# Reshaping a minibinder against PHLOEM PROTEIN 2-LIKE A1-like

A lysine reaches out from a strand of the target, the malvid protein PHLOEM PROTEIN 2-LIKE A1-like, to meet an aspartate and a glutamine of an 88-residue minibinder. All structures and binding outcomes here are computed predictions, not measurements.

Target sequence: MKFKGEAATTNVTSEVFLEHKRKKTWIDKKSGGHCFMLYPRSLYITWNSHPYWTWNCFKETSDDNIEVAKLLAVCWLDVRGKFKISDLSPGIVYELVYDVKLTKGASGWELPVTLRLSLPSGEVRDRQVSLLEKTRGKWIELNVGNSLTQSGETREVCFDIYQHEGHWKTGLIIRGAILRPKDHSTP

Starting binder: QLREILRLLRGEFTRDVAAEALDMVDDVLEDIFQNGAGDQTEDNIDMLDDVQILLAKAVIAFDAGDRAAAERHRRRALRIQEKILRQR

Predicted structure:
Amino acid sequence: MKFKGEAATTNVTSEVFLEHKRKKTWIDKKSGGHCFMLYPRSLYITWNSHPYWTWNCFKETSDDNIEVAKLLAVCWLDVRGKFKISDLSPGIVYELVYDVKLTKGASGWELPVTLRLSLPSGEVRDRQVSLLEKTRGKWIELNVGNSLTQSGETREVCFDIYQHEGHWKTGLIIRGAILRPKDHSTP
Amino acid sequence: QLREILRLLRGEFTRDVAAEALDMVDDVLEDIFQNGAGDQTEDNIDMLDDVQILLAKAVIAFDAGDRAAAERHRRRALRIQEKILRQR
């Protein structure tokens, strides 16, 4: 199967943008594995418009505007990422993380969120993670789980953040989801 | 834009007015996010985040037919917006 990416040339930072800048890819220098950033427009976010969520632009490079998703208020928090395993470097343990921030006034996080990893085998791994005590105002990473990339696997891995209880949740900002080798280079 | 948001909060408060005020707060925060805070303090930015969330809740309350909840959110947003403008 041929790679289908819009960008064939590496930029000065060795990063390549895909799918009209909804994704970014680069090579991890330590492992040589392909890394991916899935920006929020490439994620499946329930209720992803006003007044539940709003979208803010930031510059990834001097000329690029990339959106982050900011949760204003929902009860049904549900964010899903999907990625085809054949696009990852084979035989590598990948970590899958959400890159998020909580505003200082963020509320509704007394109950934990579920981070769910769904593998093509049908295996599902859940982690309960509390956001109540996470540092506000700083980007943090929420690790959904790790997955070994089997050679020849063509199906998708799914990685979710959700909290479906009926209370309001506010103030979560999602910059994206990152798929990278577990032993990646430190940024 | 900060004074216009205050004007909307002080006047007749309908679903459309709440949505308009929300759009204006979005624009202010987008400008800060893109271009830096300028003269805004970190506290003012945090207060604008709170106003944004209260206006979103007010729109949701109007859509649910809960005018009392929408009014409570408006009053809280108004108090915060007044504080923002006093701090210049």
């Amino acid at each position: 199967m041929k790679f289908k990416g819009e960008a064939a040339t590496t930029n000065v930072t060795s990063e390549v943008f895909l799918e009209h800048k909804r994704k970014k890819t680069w090579i991890d220098k330590k492992s040589g594995g392909h890394c991916f950033m899935l920006y929020p427009r490439s994620l499946y976010i329930t209720w992803n418009s006003h007044p539940y969520w709003t979208w803010n632009c930031f510059k990834e490079t001097s000329d690029d505007n990339i959106e982050v998703a900011k949760l204003l208020a929902v009860c049904w928090l549900d964010v899903r990422g999907k990625f085809k395993i054949s696009d990852l470097s084979p035989g590598i343990v990948y970590e899958l993380v959400y890159d998020v921030k909580l505003t200082k006034g963020a509320s509704g996080w007394e109950l934990p969120v579920t981070l769910r990893l769904s593998l093509p085998s049908g295996e599902v791994r859940d982690r309960q993670v509390s956001l109540l005590e996470k540092t506000r105002g700083k980007w943090i990473e929420l690790n959904v789980g790790n997955s070994l990339t089997q050679s020849g696997e063509t199906r998708e891995v799914c990685f979710d953040i959700y909290q479906h209880e009926g209370h309001w949740k506010t103030g979560l900002i999602i910059r994206g989801a990152i798929l990278r080798p577990k032993d990646h280079s430190t940024p | 834009q900060l004074r216009e948001i205050l004007r909307l909060l002080r006047g007749e408060f309908t679903r459309d007015v709440a949505a308009e005020a929300l759009d204006m707060v979005d624009d202010v925060l987008e400008d800060i996010f893109q271009n830096g805070a300028g003269d805004q303090t970190e506290d003012n930015i945090d207060m604008l985040d709170d106003v944004q969330i209260l206006l979103a809740k007010a729109v949701i309350a109007f859509d649910a037919g809960d005018r009392a909840a929408a009014e409570r959110h408006r009053r809280r947003a108004l108090r915060i917006q007044e504080k923002i403008l006093r701090q210049r």

The binder's helix 3 lies across that lysine, K70, and the target's largely nonpolar P51, Y52, L72 and W168. Helix 2 meets target residues from H50 to F58. Each step mutates the baseline, meaning the best design so far.

## Step 1: Q52E

The binder's Q52, on helix 3, hydrogen-bonds to target K70 and rests against L72. Comparing Q52E with the baseline, predicted binding favors the baseline by a wide margin.

The variant has no reliable bound position. Glutamate might seem a natural partner for lysine, but the cost of partly burying a charge may outweigh the attraction.

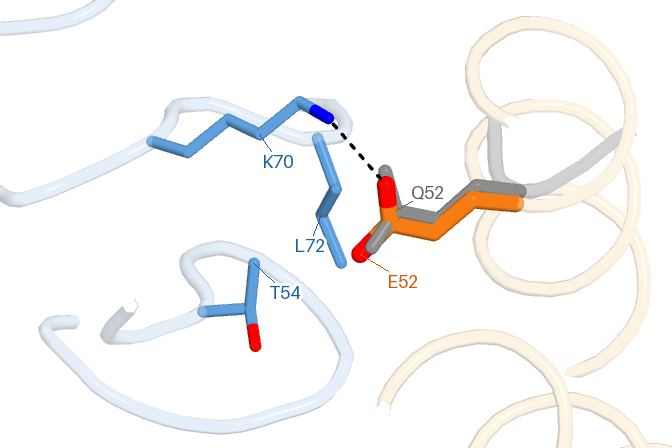
Q52E beside target T54, K70 and L72, with the old side chain gray, the new one orange and target residues blue. Each close-up shows one of several predicted models, with close polar atoms joined by dashes; the text counts only contacts that most of the models share.

## Step 2: Q52T

Q52T puts a short, branched, neutral side chain where glutamine meets target K70 and L72. In this variant, the modelled interaction is greatly weakened.

No convincing complex emerges. Threonine can hydrogen-bond, but probably lacks the reach.

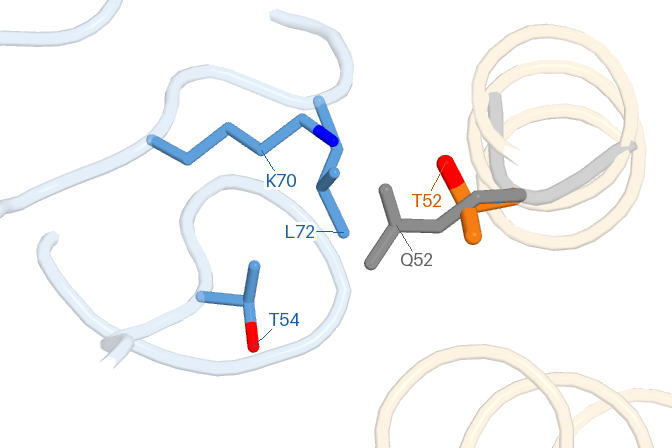
Q52T, overlaid on the baseline pose, near target T54, K70 and L72.

## Step 3: D49H

D49H replaces the helix 3 aspartate that forms a salt bridge with target K70. The predicted binding outlook is strongly negative.

The binder's placement becomes uncertain. Histidine is bulkier and mostly neutral, so it likely forfeits the charge pairing.

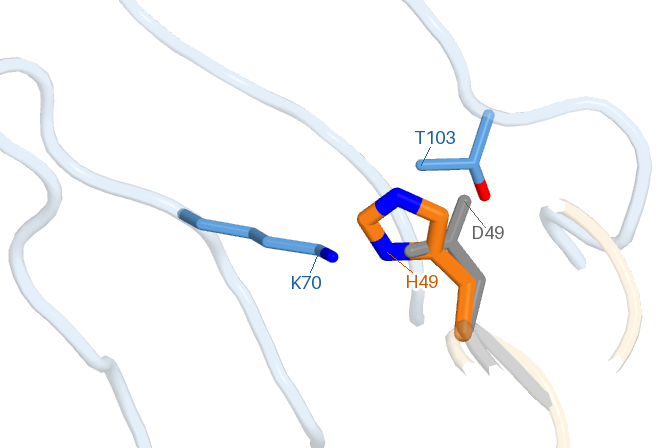
D49H with target K70 and T103.

## Step 4: Q52F

Q52F exchanges the glutamine touching target K70 and L72 for an aromatic residue. The prediction suggests that this severely hinders recognition of the target.

The variant docks without confidence. A ring could suit L72, but it cannot supply the amide's hydrogen bond and may be too bulky.

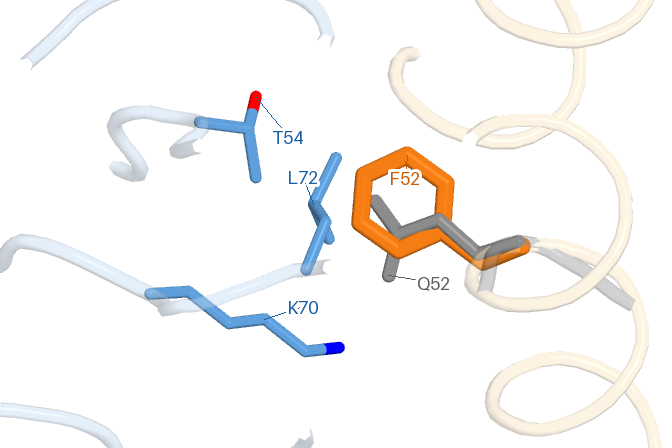
Q52F, overlaid on the baseline pose, near target T54, K70 and L72.

## Step 5: D26Q, D43E and Q52L

D26Q neutralizes a helix 2 residue that hydrogen-bonds to target H50 and T54. D43E lengthens one with no stable contact, and Q52L removes the amide facing target K70. Engagement of the target is predicted to wane sharply.

No dependable pose results. The mutations cannot be separated, though losing glutamine 52 is a plausible contributor.

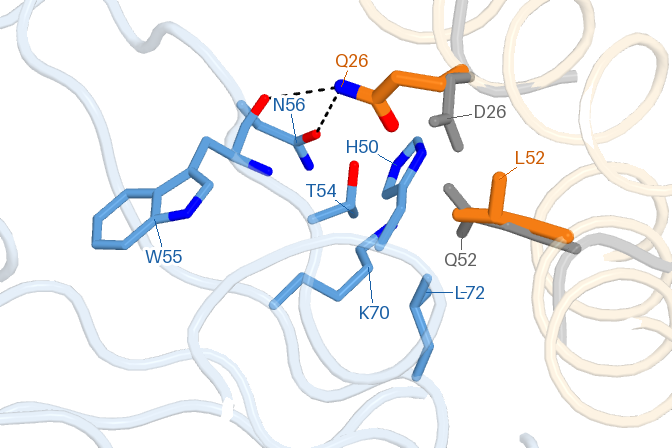
D26Q and Q52L with target H50, T54, K70 and L72.

## Step 6: A56M

A56M enlarges a helix 3 alanine tucked against target P51 and L72. Against the baseline, it is predicted to make a much poorer binder.

Methionine keeps both neighbors and reaches target A73, but the binder shifts. New contacts appear, including a salt bridge from binder D46 to target K101, while binder L22 and D26 lose target H50. Alanine's small size probably lets both helices seat together.

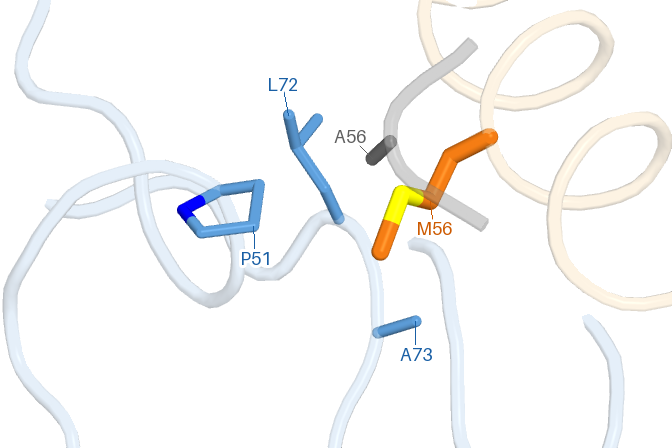
A56M with target P51, L72 and A73.

## Step 7: D26N, A56L and I60Y

D26N removes the charge facing target H50 and T54, and A56L adds bulk beside P51 and L72. I60Y replaces a helix 3 isoleucine nestled against target P51, Y52 and W168. In computed binding, the baseline holds a large advantage.

The arrangement of the complex is unresolved. Crowding around target P51 is possible, but no single mutation can be blamed.

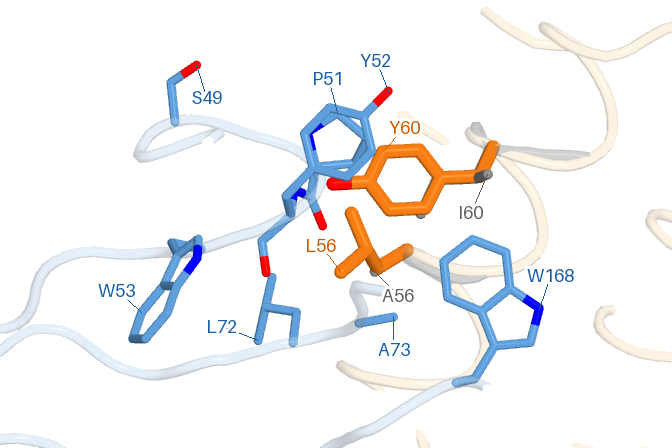
I60Y and A56L, overlaid on the baseline pose, near target P51, Y52, L72 and W168.

## Step 8: L29R, E30D and I60F

L29R puts a positive charge where leucine grazes target K70. E30D shortens a residue hydrogen-bonded to target N56 and the C57 backbone, and I60F brings a ring to P51, Y52 and W168. The predicted interaction is much weaker.

Without a trustworthy pose, charge repulsion and poor ring fit remain guesses.

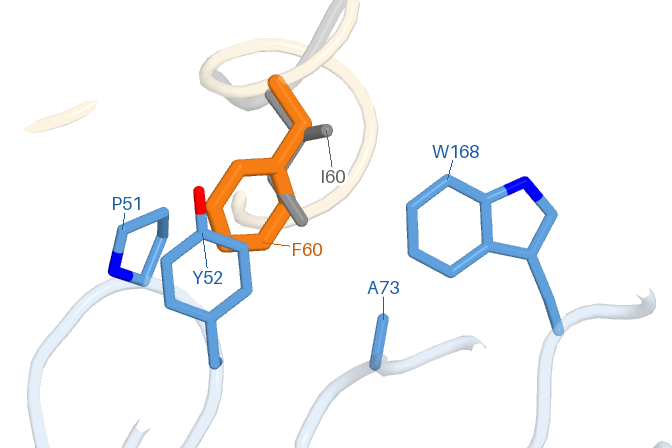
I60F, overlaid on the baseline pose, near target P51, Y52, A73 and W168.

## Step 9: D43N, D46E and I53L

D43N alters a residue with no lasting contact, D46E lengthens the salt-bridge partner of target K104, and I53L reshapes the side chain lying on target L72 and T170. The computed binding outlook is very unfavorable.

The binder finds no clear position. Even conservative mutations change reach and branching, which may matter on a closely fitted helix.

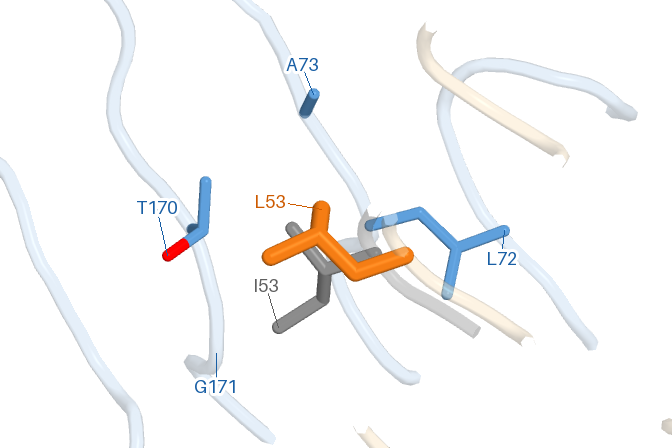
I53L with target L72, A73, T170 and G171.

## Step 10: D49N, A56Q and K57E

D49N neutralizes the acidic partner of target K70, and A56Q enlarges the residue on P51 and L72. K57E reverses a charge that only brushes target A73 and T170. Modelling suggests that the combination greatly hinders recognition.

No reliable complex forms, which fits the earlier losses at binder positions 49 and 56 without isolating either.

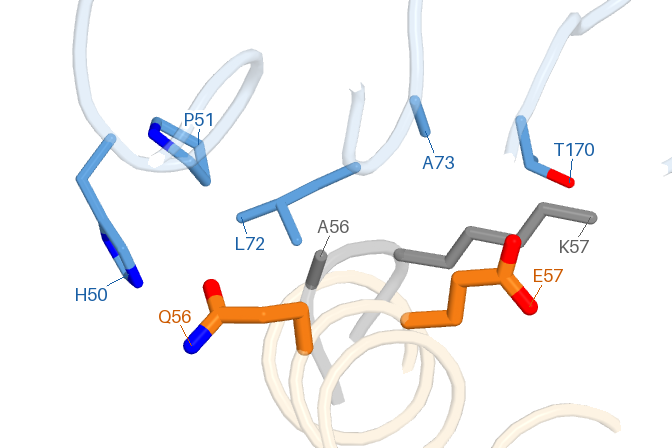
A56Q and K57E with target P51, L72, A73 and T170.

## Step 11: V59I

V59I adds one carbon to a helix 3 valine resting on target P51. Predicted engagement intensifies, and V59I joins the baseline.

Isoleucine still meets P51. Elsewhere, binder L22 gains target L72, while binder F33 loses target F58. The larger side chain may cover the proline more fully, though the contacts alone do not establish why it helps.

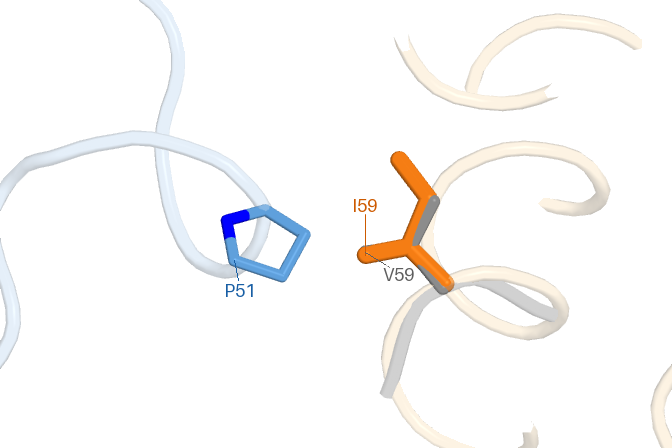
V59I with target P51.

## Step 12: Q52E

Q52E now enters the I59 baseline, where glutamine hydrogen-bonds to target K70 and lies against both K70 and L72. It is predicted to leave a far poorer binder.

Again there is no credible pose, suggesting that I59 cannot offset a charge here.

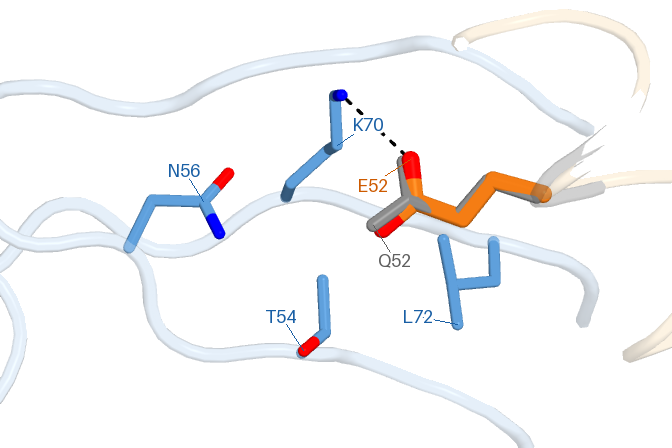
Q52E with target T54, N56, K70 and L72.

## Step 13: Q52F, K57S and I59V

Q52F removes the amide bonded to target K70, K57S shortens the lysine skimming A73 and T170, and I59V restores valine at P51. The predicted advantage goes heavily to the baseline.

The bound position is uncertain. Q52F and the reversal are both plausible causes, while the effect of K57S is unknown.

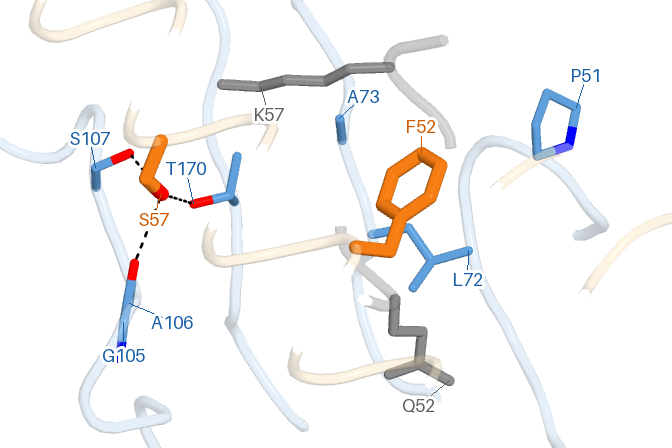
Q52F and K57S with target P51, L72, A73 and T170.

## Step 14: E30R

E30R reverses the charge of a helix 2 residue that, in this baseline, simply leans on target C57. The modelled interaction is strengthened, and E30R is carried forward with V59I.

Arginine hydrogen-bonds to the backbone of target W55. Its length and donor groups probably suit a backbone carbonyl, which a charged glutamate cannot satisfy.

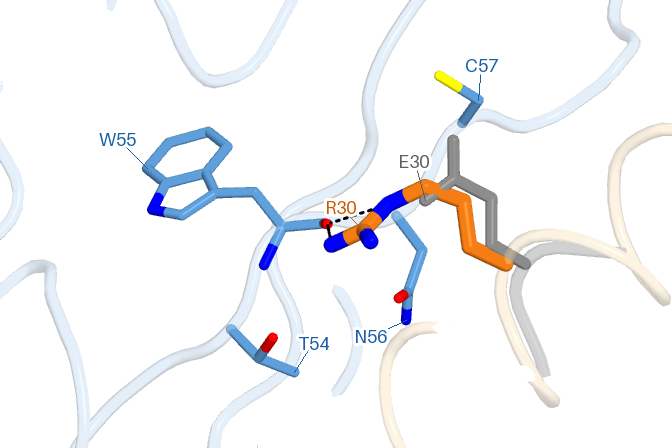
E30R with target T54, W55, N56 and C57.

## Step 15: V17S, D26E and K57M

V17S changes a helix 2 residue with no persistent contact. D26E extends the acid bonded to target H50 and T54, and K57M replaces a lysine that now grazes target A73, S107 and T170. The predicted binding outlook is positive, and all three enter the baseline.

S17 stays off the interface, E26 keeps both partners, and M57 settles against target A73 and W168. Binder L22 and F33 lose target L72 and N56, respectively. Methionine's nonpolar packing is an appealing explanation, but the gain belongs to the set.

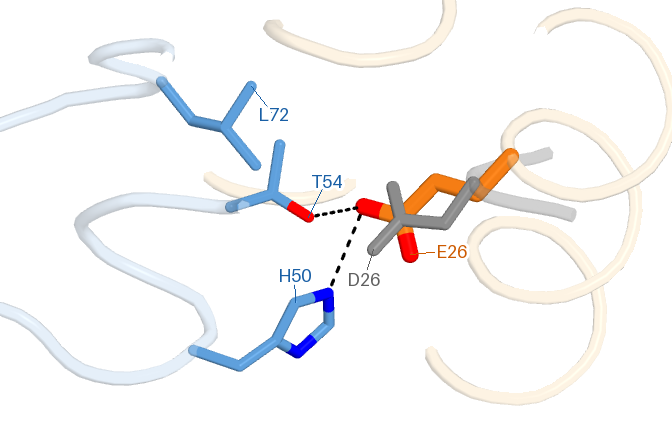
D26E with target H50, T54 and L72.

## Step 16: M57V

M57V shortens the side chain lying against target A73 and W168. Computed engagement wanes steeply, so methionine stays.

Valine only skims target A73 and T170 and loses W168. Nonpolar character alone seems insufficient without methionine's reach.

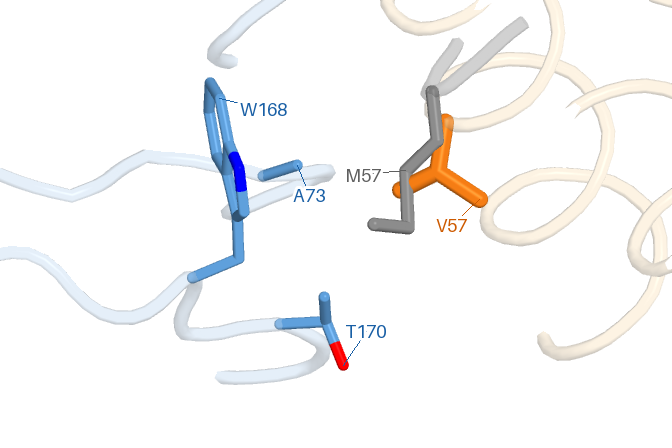
M57V with target A73, W168 and T170.

## The resulting design

The best design comes from step 15 and carries V17S, D26E, E30R, K57M and V59I. It is predicted to bind far better than the start, with a confidently modelled interface.

Final binder: QLREILRLLRGEFTRDSAAEALDMVEDVLRDIFQNGAGDQTEDNIDMLDDVQILLAMAIIAFDAGDRAAAERHRRRALRIQEKILRQR

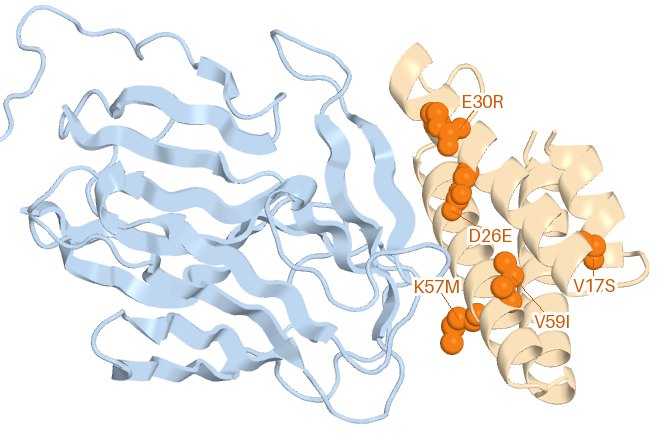
The final complex, with the target pale blue, the binder pale orange and side chains that differ from the start as orange spheres.

## What this target wants

The predictions favor a precise polar pair at target K70: an acid at binder position 49 and glutamine at 52. Nearby, they favor fitted nonpolar side chains on helix 3, with small A56 on target P51 and L72, long M57 reaching W168, and I59 on P51. Binder I53 and I60 complete this surface and D46 meets target K104, though these are changed only in combinations.

On helix 2, the favored designs keep an acid at 26 for target H50 and T54. Arginine is preferred over glutamate at 30, although its backbone bond is not among the final contacts.

The predictions argue against replacing Q52, removing the charge at 49, enlarging A56 or shortening M57.